Target, the tRNA threonylcarbamoyltransferase complex ATPase subunit TsaE from Flavobacteriaceae: MNIIYNIEDLDDIAKLLVSQAKSNLILFHGDMGVGKTTLIKAILKHLGCNADSKSPTFSIVEEYNCQAGSLVYHMDCYRLENEEEAYEMGLYEYFDEEHLTLIEWPSRISAMLPDSGLNVYLEFVDPDTRKISLK

Starting design, a 65-residue minibinder: MNEMKIYREIMGRVVEAVEKALDEQGVKNEKIRFRAIIIFLRMVDEPFEEFQEELRKRREKGENN

Predicted starting complex, target first:
């Protein structure tokens, strides 16, 4: 599925991604500044996630309390130097069957990821327009 | 009861049904396909949000399924 969208479509793209995630992992690929974090925030908003519920304990992983008592994790792997660092931090604990985990820069931890994640590829088209591809 | 999993399953089936209908009608334009999908997701999504809110209220009162 390939879609070209603009900022006005952001909430609709968030709904679509949630509808397409068959597992509890959504993996965001794309260059710095393409809009991965912005799209993740739209997903968190759609799921009724409360910013006041995020945990300050980990700089790489943020925890959100969301609607109906669900937990959602946002993991940003950009600054990881290697997978050994990720393993030592216990990041694999966030890949369970109970909680949705939204991961930026998943290539930094590819060896520890399950095979079942929804892969989301974002590309620039114009300053206000992106292309999203789902795999 | 895991209403997040129920929500995602229902919405995924809505998308599948819309895509099948579009394929059967020969609709290939990606912008038209996307708008059709979003129209139906919006039509279903709002009532389901009301259901999720009701379950949240029951959990806060200590009522569980």
């Amino acid at each position: 599925m390939n879609i070209i969208y603009n900022i006005e479509d952001l909430d609709d793209i968030a709904k679509l991604l949630v509808s397409q995630a068959k597992s509890n992992l959504i993996l965001f690929h794309g260059d710095m500044g393409v809009g991965k974090t912005t799209l993740i925030k739209a997903i968190l908003k759609h799921l009724g996630c409360n910013a006041d519920s995020k945990s300050p304990t980990f700089s790489i992983v943020e925890e959100y309390n969301c609607q109906a008592g669900s937990l959602v994790y946002h993991m940003d792997c950009y600054r990881l130097e290697n997978e050994e660092e990720a393993y030592e931090m216990g990041l694999y604990e966030y890949f369970d069957e109970e909680h949705l985990t939204l991961i930026e820069w998943p290539s930094r931890i590819s060896a520890m990821l399950p095979d079942s994640g929804l892969n989301v590829y974002l590309e620039f088209v114009d300053p206000d327009t992106r292309k999203i591809s789902l795999k | 009861m895991n209403e997040m999993k129920i929500y995602r399953e229902i919405m995924g089936r809505v998308v599948e049904a819309v895509e099948k209908a579009l394929d059967e009608q020969g609709v290939k334009n990606e912008k038209i396909r996307f708008r059709a999908i979003i129209i139906f997701l919006r039509m279903v999504d709002e009532p389901f949000e009301e259901f999720q809110e009701e379950l949240r209220k029951r959990r806060e009162k200590g009522e569980n399924n």

The site centred on the target helix running from Asp12 to Gln20, flanked by Ile3, the loop around Lys22, and His46 and Leu47. Binder helix 1 lay against target Val18, Ser19 and Leu47, while helix 2 covered target Ile3 and Leu16 and formed salt bridges with Asp12 and Lys15. All structures and outcomes here were computed, with no affinity measured.

## Variant 1: p.Arg8Lys/p.Leu41Lys

With p.Arg8Lys/p.Leu41Lys, the modelled interface deteriorated sharply. Binder Arg8 had rested on target Val18 and hydrogen-bonded to Asn24 and the backbone of Ala21 and Ser23, while binder Leu41 had covered target Lys15, Leu16 and Ser19. The variant could not be placed reliably. Lysine offers fewer hydrogen bonds than arginine and is costlier to bury than leucine, so either change could have been responsible.

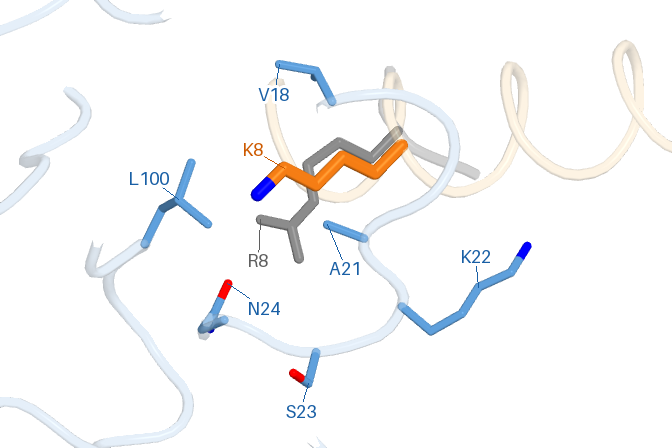
The p.Arg8Lys change laid onto the earlier pose, with the old side chain gray, the new one orange, and target residues including Val18, Ala21 and Asn24 blue. Each close-up shows one of several predicted models, with close polar atoms joined by dashes; the text counts only contacts that most of the models share.

## Variant 2: p.Phe34Tyr

The change p.Phe34Tyr was predicted to be tolerated, without gain, and was not kept. Both rings sat against target Ile3, Ile13 and Leu16, suggesting that this helix 2 position had room for a hydroxyl but little use for it.

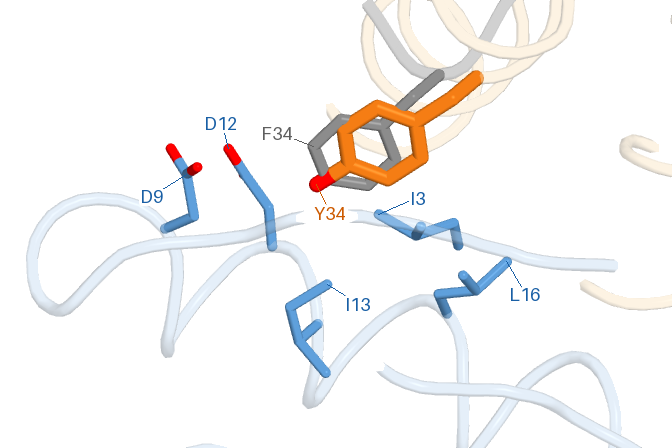
The p.Phe34Tyr change beside target Ile3, Ile13 and Leu16.

## Variant 3: p.Arg8Ala

The p.Arg8Ala variant was predicted to bind more weakly, and its placement was uncertain. A methyl group cannot reproduce arginine's hydrogen bonds or its reach toward target Val18, and this variant did not separate those two losses.

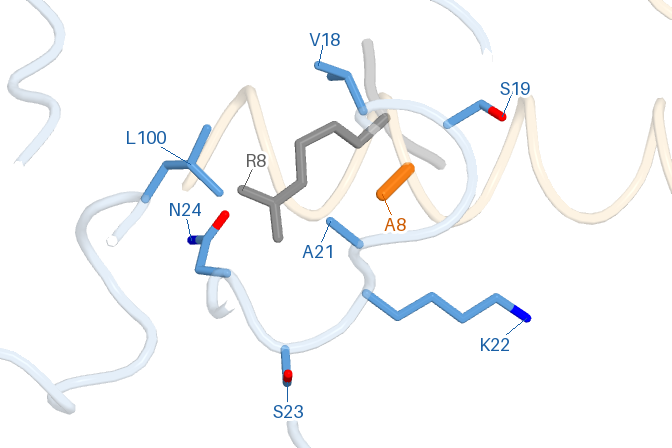
The p.Arg8Ala change with target Val18, Ala21, Ser23 and Asn24.

## Variant 4: p.Glu19Gln

The modelled interface held steady with p.Glu19Gln, and the parent sequence stayed. Either side chain on helix 1 only grazed target Met1, so the charge probably mattered little.

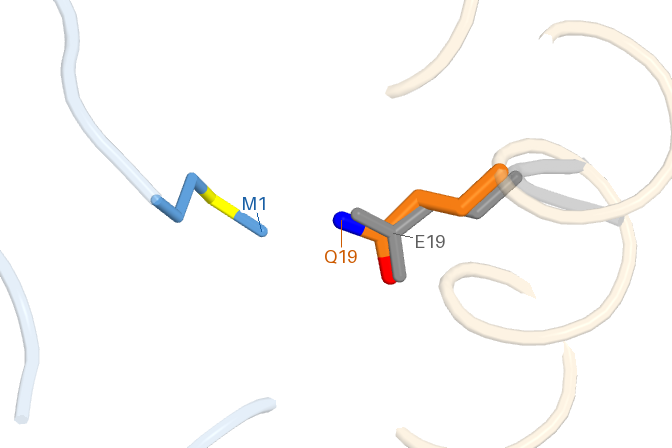
The p.Glu19Gln change near target Met1.

## Variant 5: p.Glu3Lys/p.Arg56Gln

The pair p.Glu3Lys/p.Arg56Gln was expected neither to help nor to hurt, and was not adopted. Binder Lys3 settled against target Ala68, which the glutamate had only brushed, while binder position 56 had no lasting contact in either form. Closer packing at the rim brought no net benefit here.

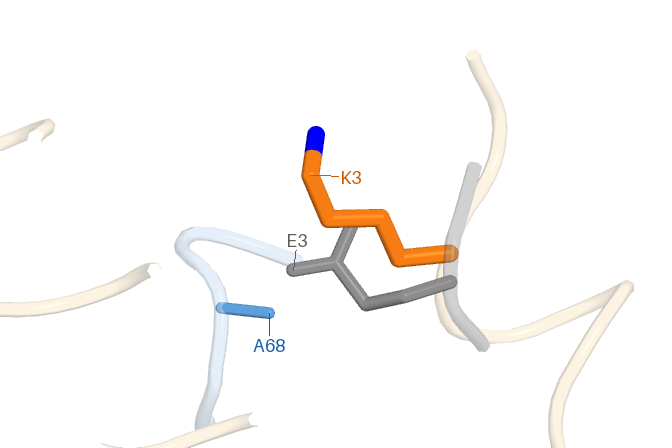
The p.Glu3Lys change beside target Ala68.

## Variant 6: p.Ile38His/p.Asp45Thr

Together, p.Ile38His/p.Asp45Thr were predicted to be damaging. On binder helix 2, Ile38 had leaned on target Asp12, and Asp45 had paired with target Lys15. Histidine is more polar than isoleucine, and threonine cannot form a salt bridge, but no dependable pose emerged and neither change was tried alone.

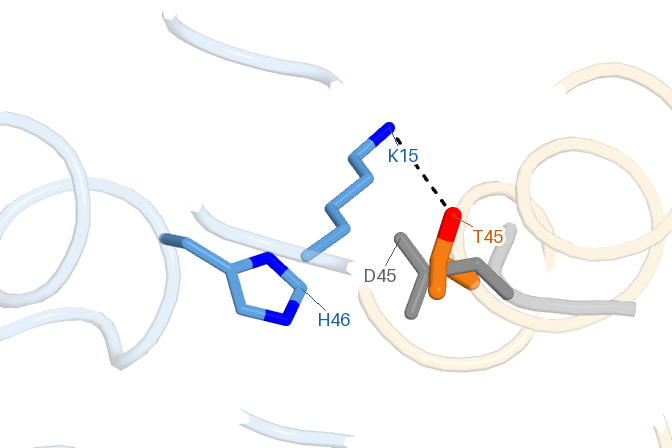
The p.Asp45Thr change with target Lys15 and His46.

## Variant 7: p.Met11Arg

The change p.Met11Arg was expected to hurt severely. Binder Met11 had lain against target Ser19, and the variant found no convincing placement. Arginine plausibly brought a hard-to-bury positive charge into the interface, close to target Lys15.

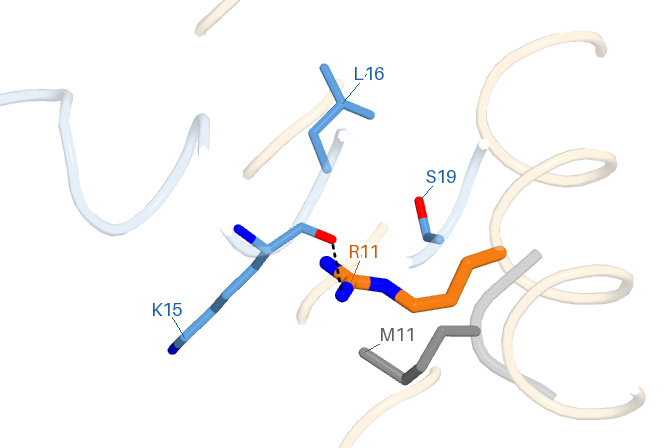
The p.Met11Arg change facing target Lys15, Leu16 and Ser19.

## Variant 8: p.Pro47Ala

With p.Pro47Ala, the modelled interface improved, and this became the parent sequence. Neither residue made a persistent target contact, and binder Leu41 even lost its packing against target Leu16, so the contacts did not explain the gain. Alanine may have steadied helix 2, since proline lacks the backbone NH used in helical hydrogen bonds.

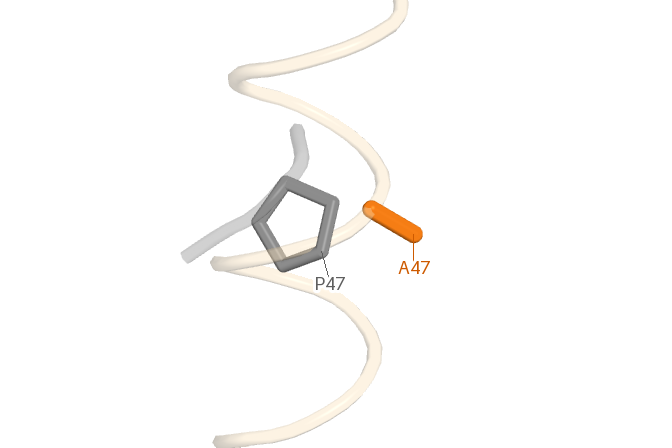
The p.Pro47Ala change, with no target residue near enough to draw.

## Variant 9: p.Lys5Met

The change p.Lys5Met was predicted to be tolerated but was not carried forward. In the parent sequence, Lys5 on helix 1 formed a salt bridge with target Glu98, whereas methionine kept no regular contact. That ion pair apparently contributed little, as is common where water competes for the charges.

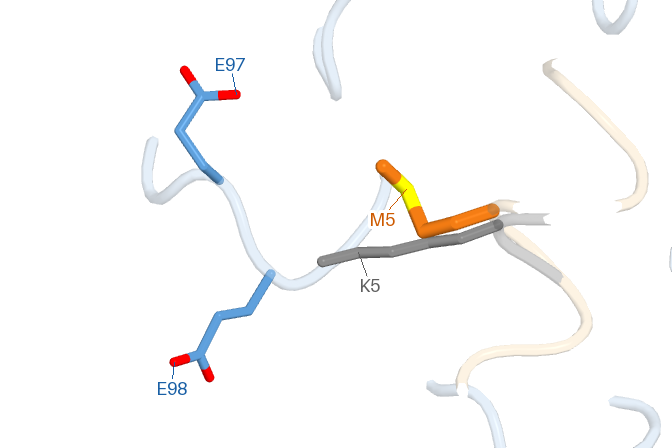
The p.Lys5Met change near target Glu97 and Glu98.

## Variant 10: p.Arg8Met

The p.Arg8Met variant was predicted to bind more tightly and became the parent sequence. Methionine gave up arginine's hydrogen bonds but stayed against target Val18 and also packed against Ala21. Read alongside the alanine result, this suggested that nonpolar reach mattered more here than hydrogen bonding.

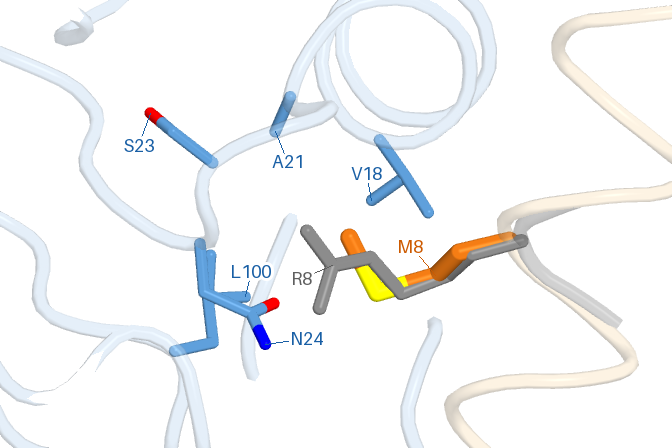
The p.Arg8Met change with target Val18, Ala21 and Asn24.

## Variant 11: p.Met4His

The modelled interface deteriorated greatly with p.Met4His. Binder Met4, early in helix 1, had nestled against target Leu47 and Ser70, and the variant had no trustworthy pose. A rigid, polar ring probably fitted this partly hydrophobic patch less well than a flexible chain.

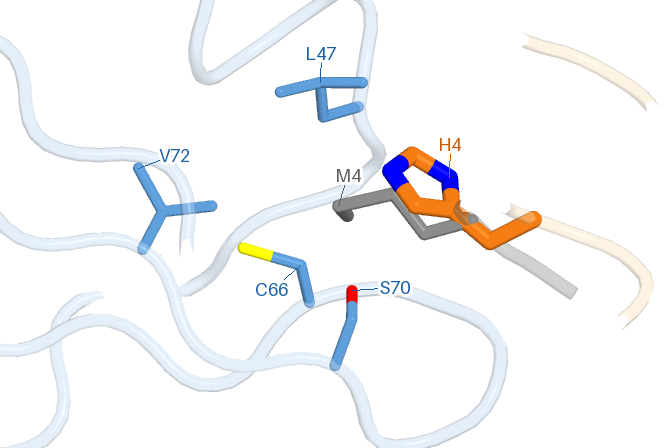
The p.Met4His change among target Leu47, Cys66, Ser70 and Val72.

## Variant 12: p.Val15Leu

The change p.Val15Leu was predicted to be highly damaging. Binder Val15 had only skimmed target Ser19 and Gln20, yet with leucine the binder could not be positioned with confidence. Such light contacts did not explain the loss, although the larger side chain may have crowded the target or the binder's own helices.

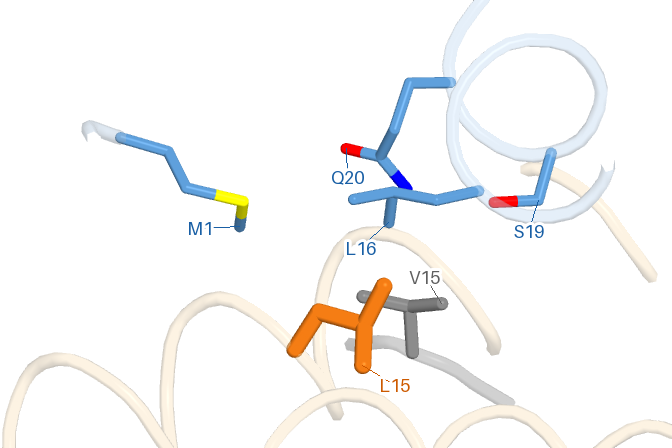
The p.Val15Leu change near target Leu16, Ser19 and Gln20.

## Variant 13: p.Leu41Trp

With p.Leu41Trp, the binder was predicted to bind far more weakly. Its Leu41 had fitted against target Lys15 and Ser19, and no reliable arrangement was found for the variant. The indole was probably too bulky for a position so close to the target helix.

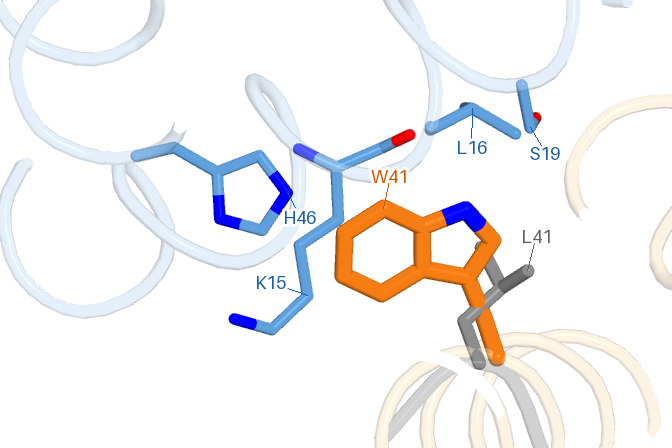
The p.Leu41Trp change laid onto the earlier pose, with target Lys15, Leu16 and Ser19.

## Variant 14: p.Met8His/p.Arg42Lys

The pair p.Met8His/p.Arg42Lys was expected to hurt. Binder His8 hydrogen-bonded to the backbone of target Val18 and Ala21 and touched Ser19, Ala21 and Lys22. Binder Lys42 preserved arginine's salt bridge to target Asp12 and its packing against Lys15.

The binder also shifted. Its Tyr7, Met11 and Val15 gained contacts with target Ser19, Gln20 and Met1, respectively, but its Glu3 left target Ala68 and its Met4 left target Leu47 and Ser70. The losses seemingly outweighed the gains, though neither change could be blamed alone.

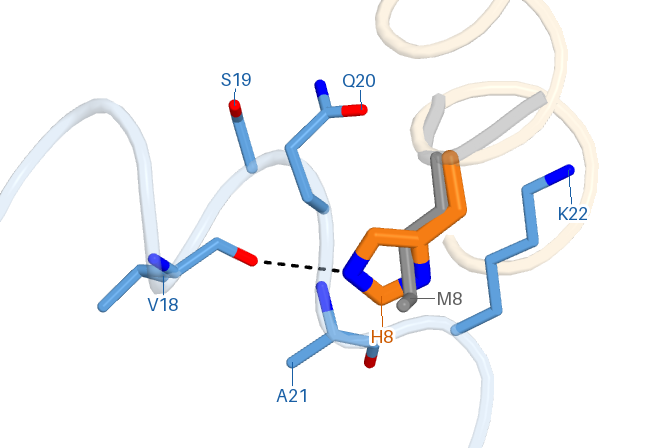
The p.Met8His change, with the old binder laid onto the new pose beside target Val18 through Lys22.

## Variant 15: p.Val14Thr/p.Glu49Lys

The pair p.Val14Thr/p.Glu49Lys was predicted to be advantageous, and both changes entered the parent sequence. Neither position, one on each helix, consistently touched the target before or after. Elsewhere, binder Leu41 regained target Leu16, while binder Asp45 lost its salt bridge to target Lys15. A small adjustment of the helices was possible, but the contacts gave no clear explanation.

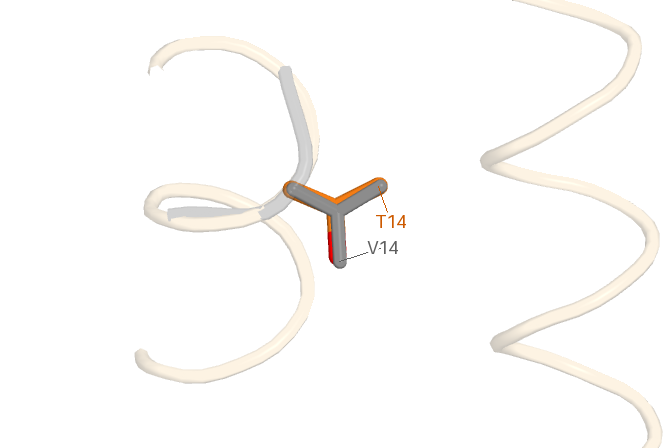
The p.Val14Thr change, with no target residue close enough to show.

## Variant 16: p.Met8Phe

The change p.Met8Phe was expected to hurt badly and was not kept. Phenylalanine retained target Val18, lost Ala21, and reached Leu47 and Leu100. Hydrophobicity alone thus seemed insufficient, and the stiff ring may have been unable to follow the surface as methionine did.

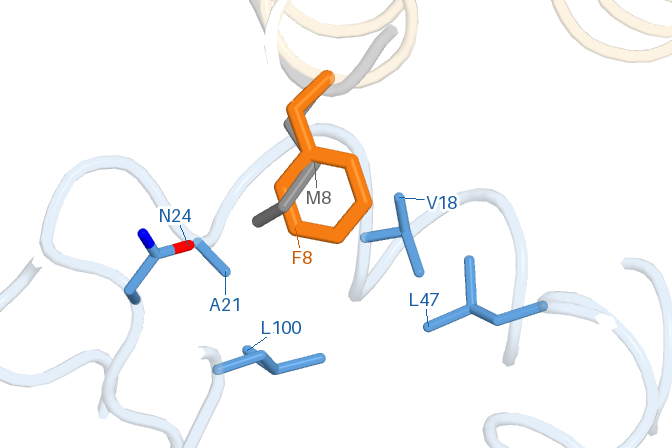
The p.Met8Phe change among target Val18, Ala21, Leu47 and Leu100.

## The resulting design

The best design overall: MNEMKIYMEIMGRTVEAVEKALDEQGVKNEKIRFRAIIIFLRMVDEAFKEFQEELRKRREKGENN

It carried p.Arg8Met/p.Val14Thr/p.Pro47Ala/p.Glu49Lys. Its interface was modelled with confidence, and it was predicted to bind far more tightly than the starting design.

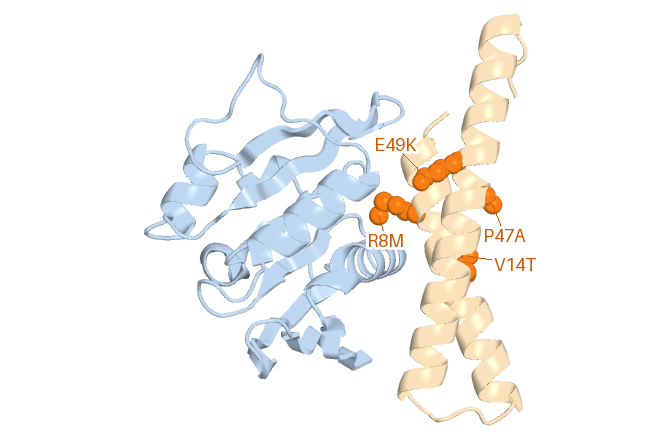
The whole final complex, with the target pale blue, the binder pale orange, and side chains differing from the start as orange spheres.

## What the predictions favored

The predictions favored nonpolar, nonaromatic side chains at four binder positions: Met4 against target Leu47 and Ser70, Met8 against Val18 and Ala21, Met11 against Lys15 and Ser19, and Leu41 against Lys15 and Leu16. Binder position 34, facing target Ile3, accepted either phenylalanine or tyrosine.

Around these, binder Tyr7 hydrogen-bonded to target His46, binder Ile38 rested on target Asp12, and binder Glu16 and Arg42 paired with target Lys22 and Asp12, although none was changed alone. Binder positions 3, 5, 19 and 56 tolerated altered charge, and changes away from the contacts, such as replacing the helical proline, were also expected to help.

In the binder, the predictions argued against histidine at 4, alanine or phenylalanine at 8, arginine at 11, and extra bulk at 15 or 41. A close, flexible fit appeared to count for more than added size or hydrogen bonds.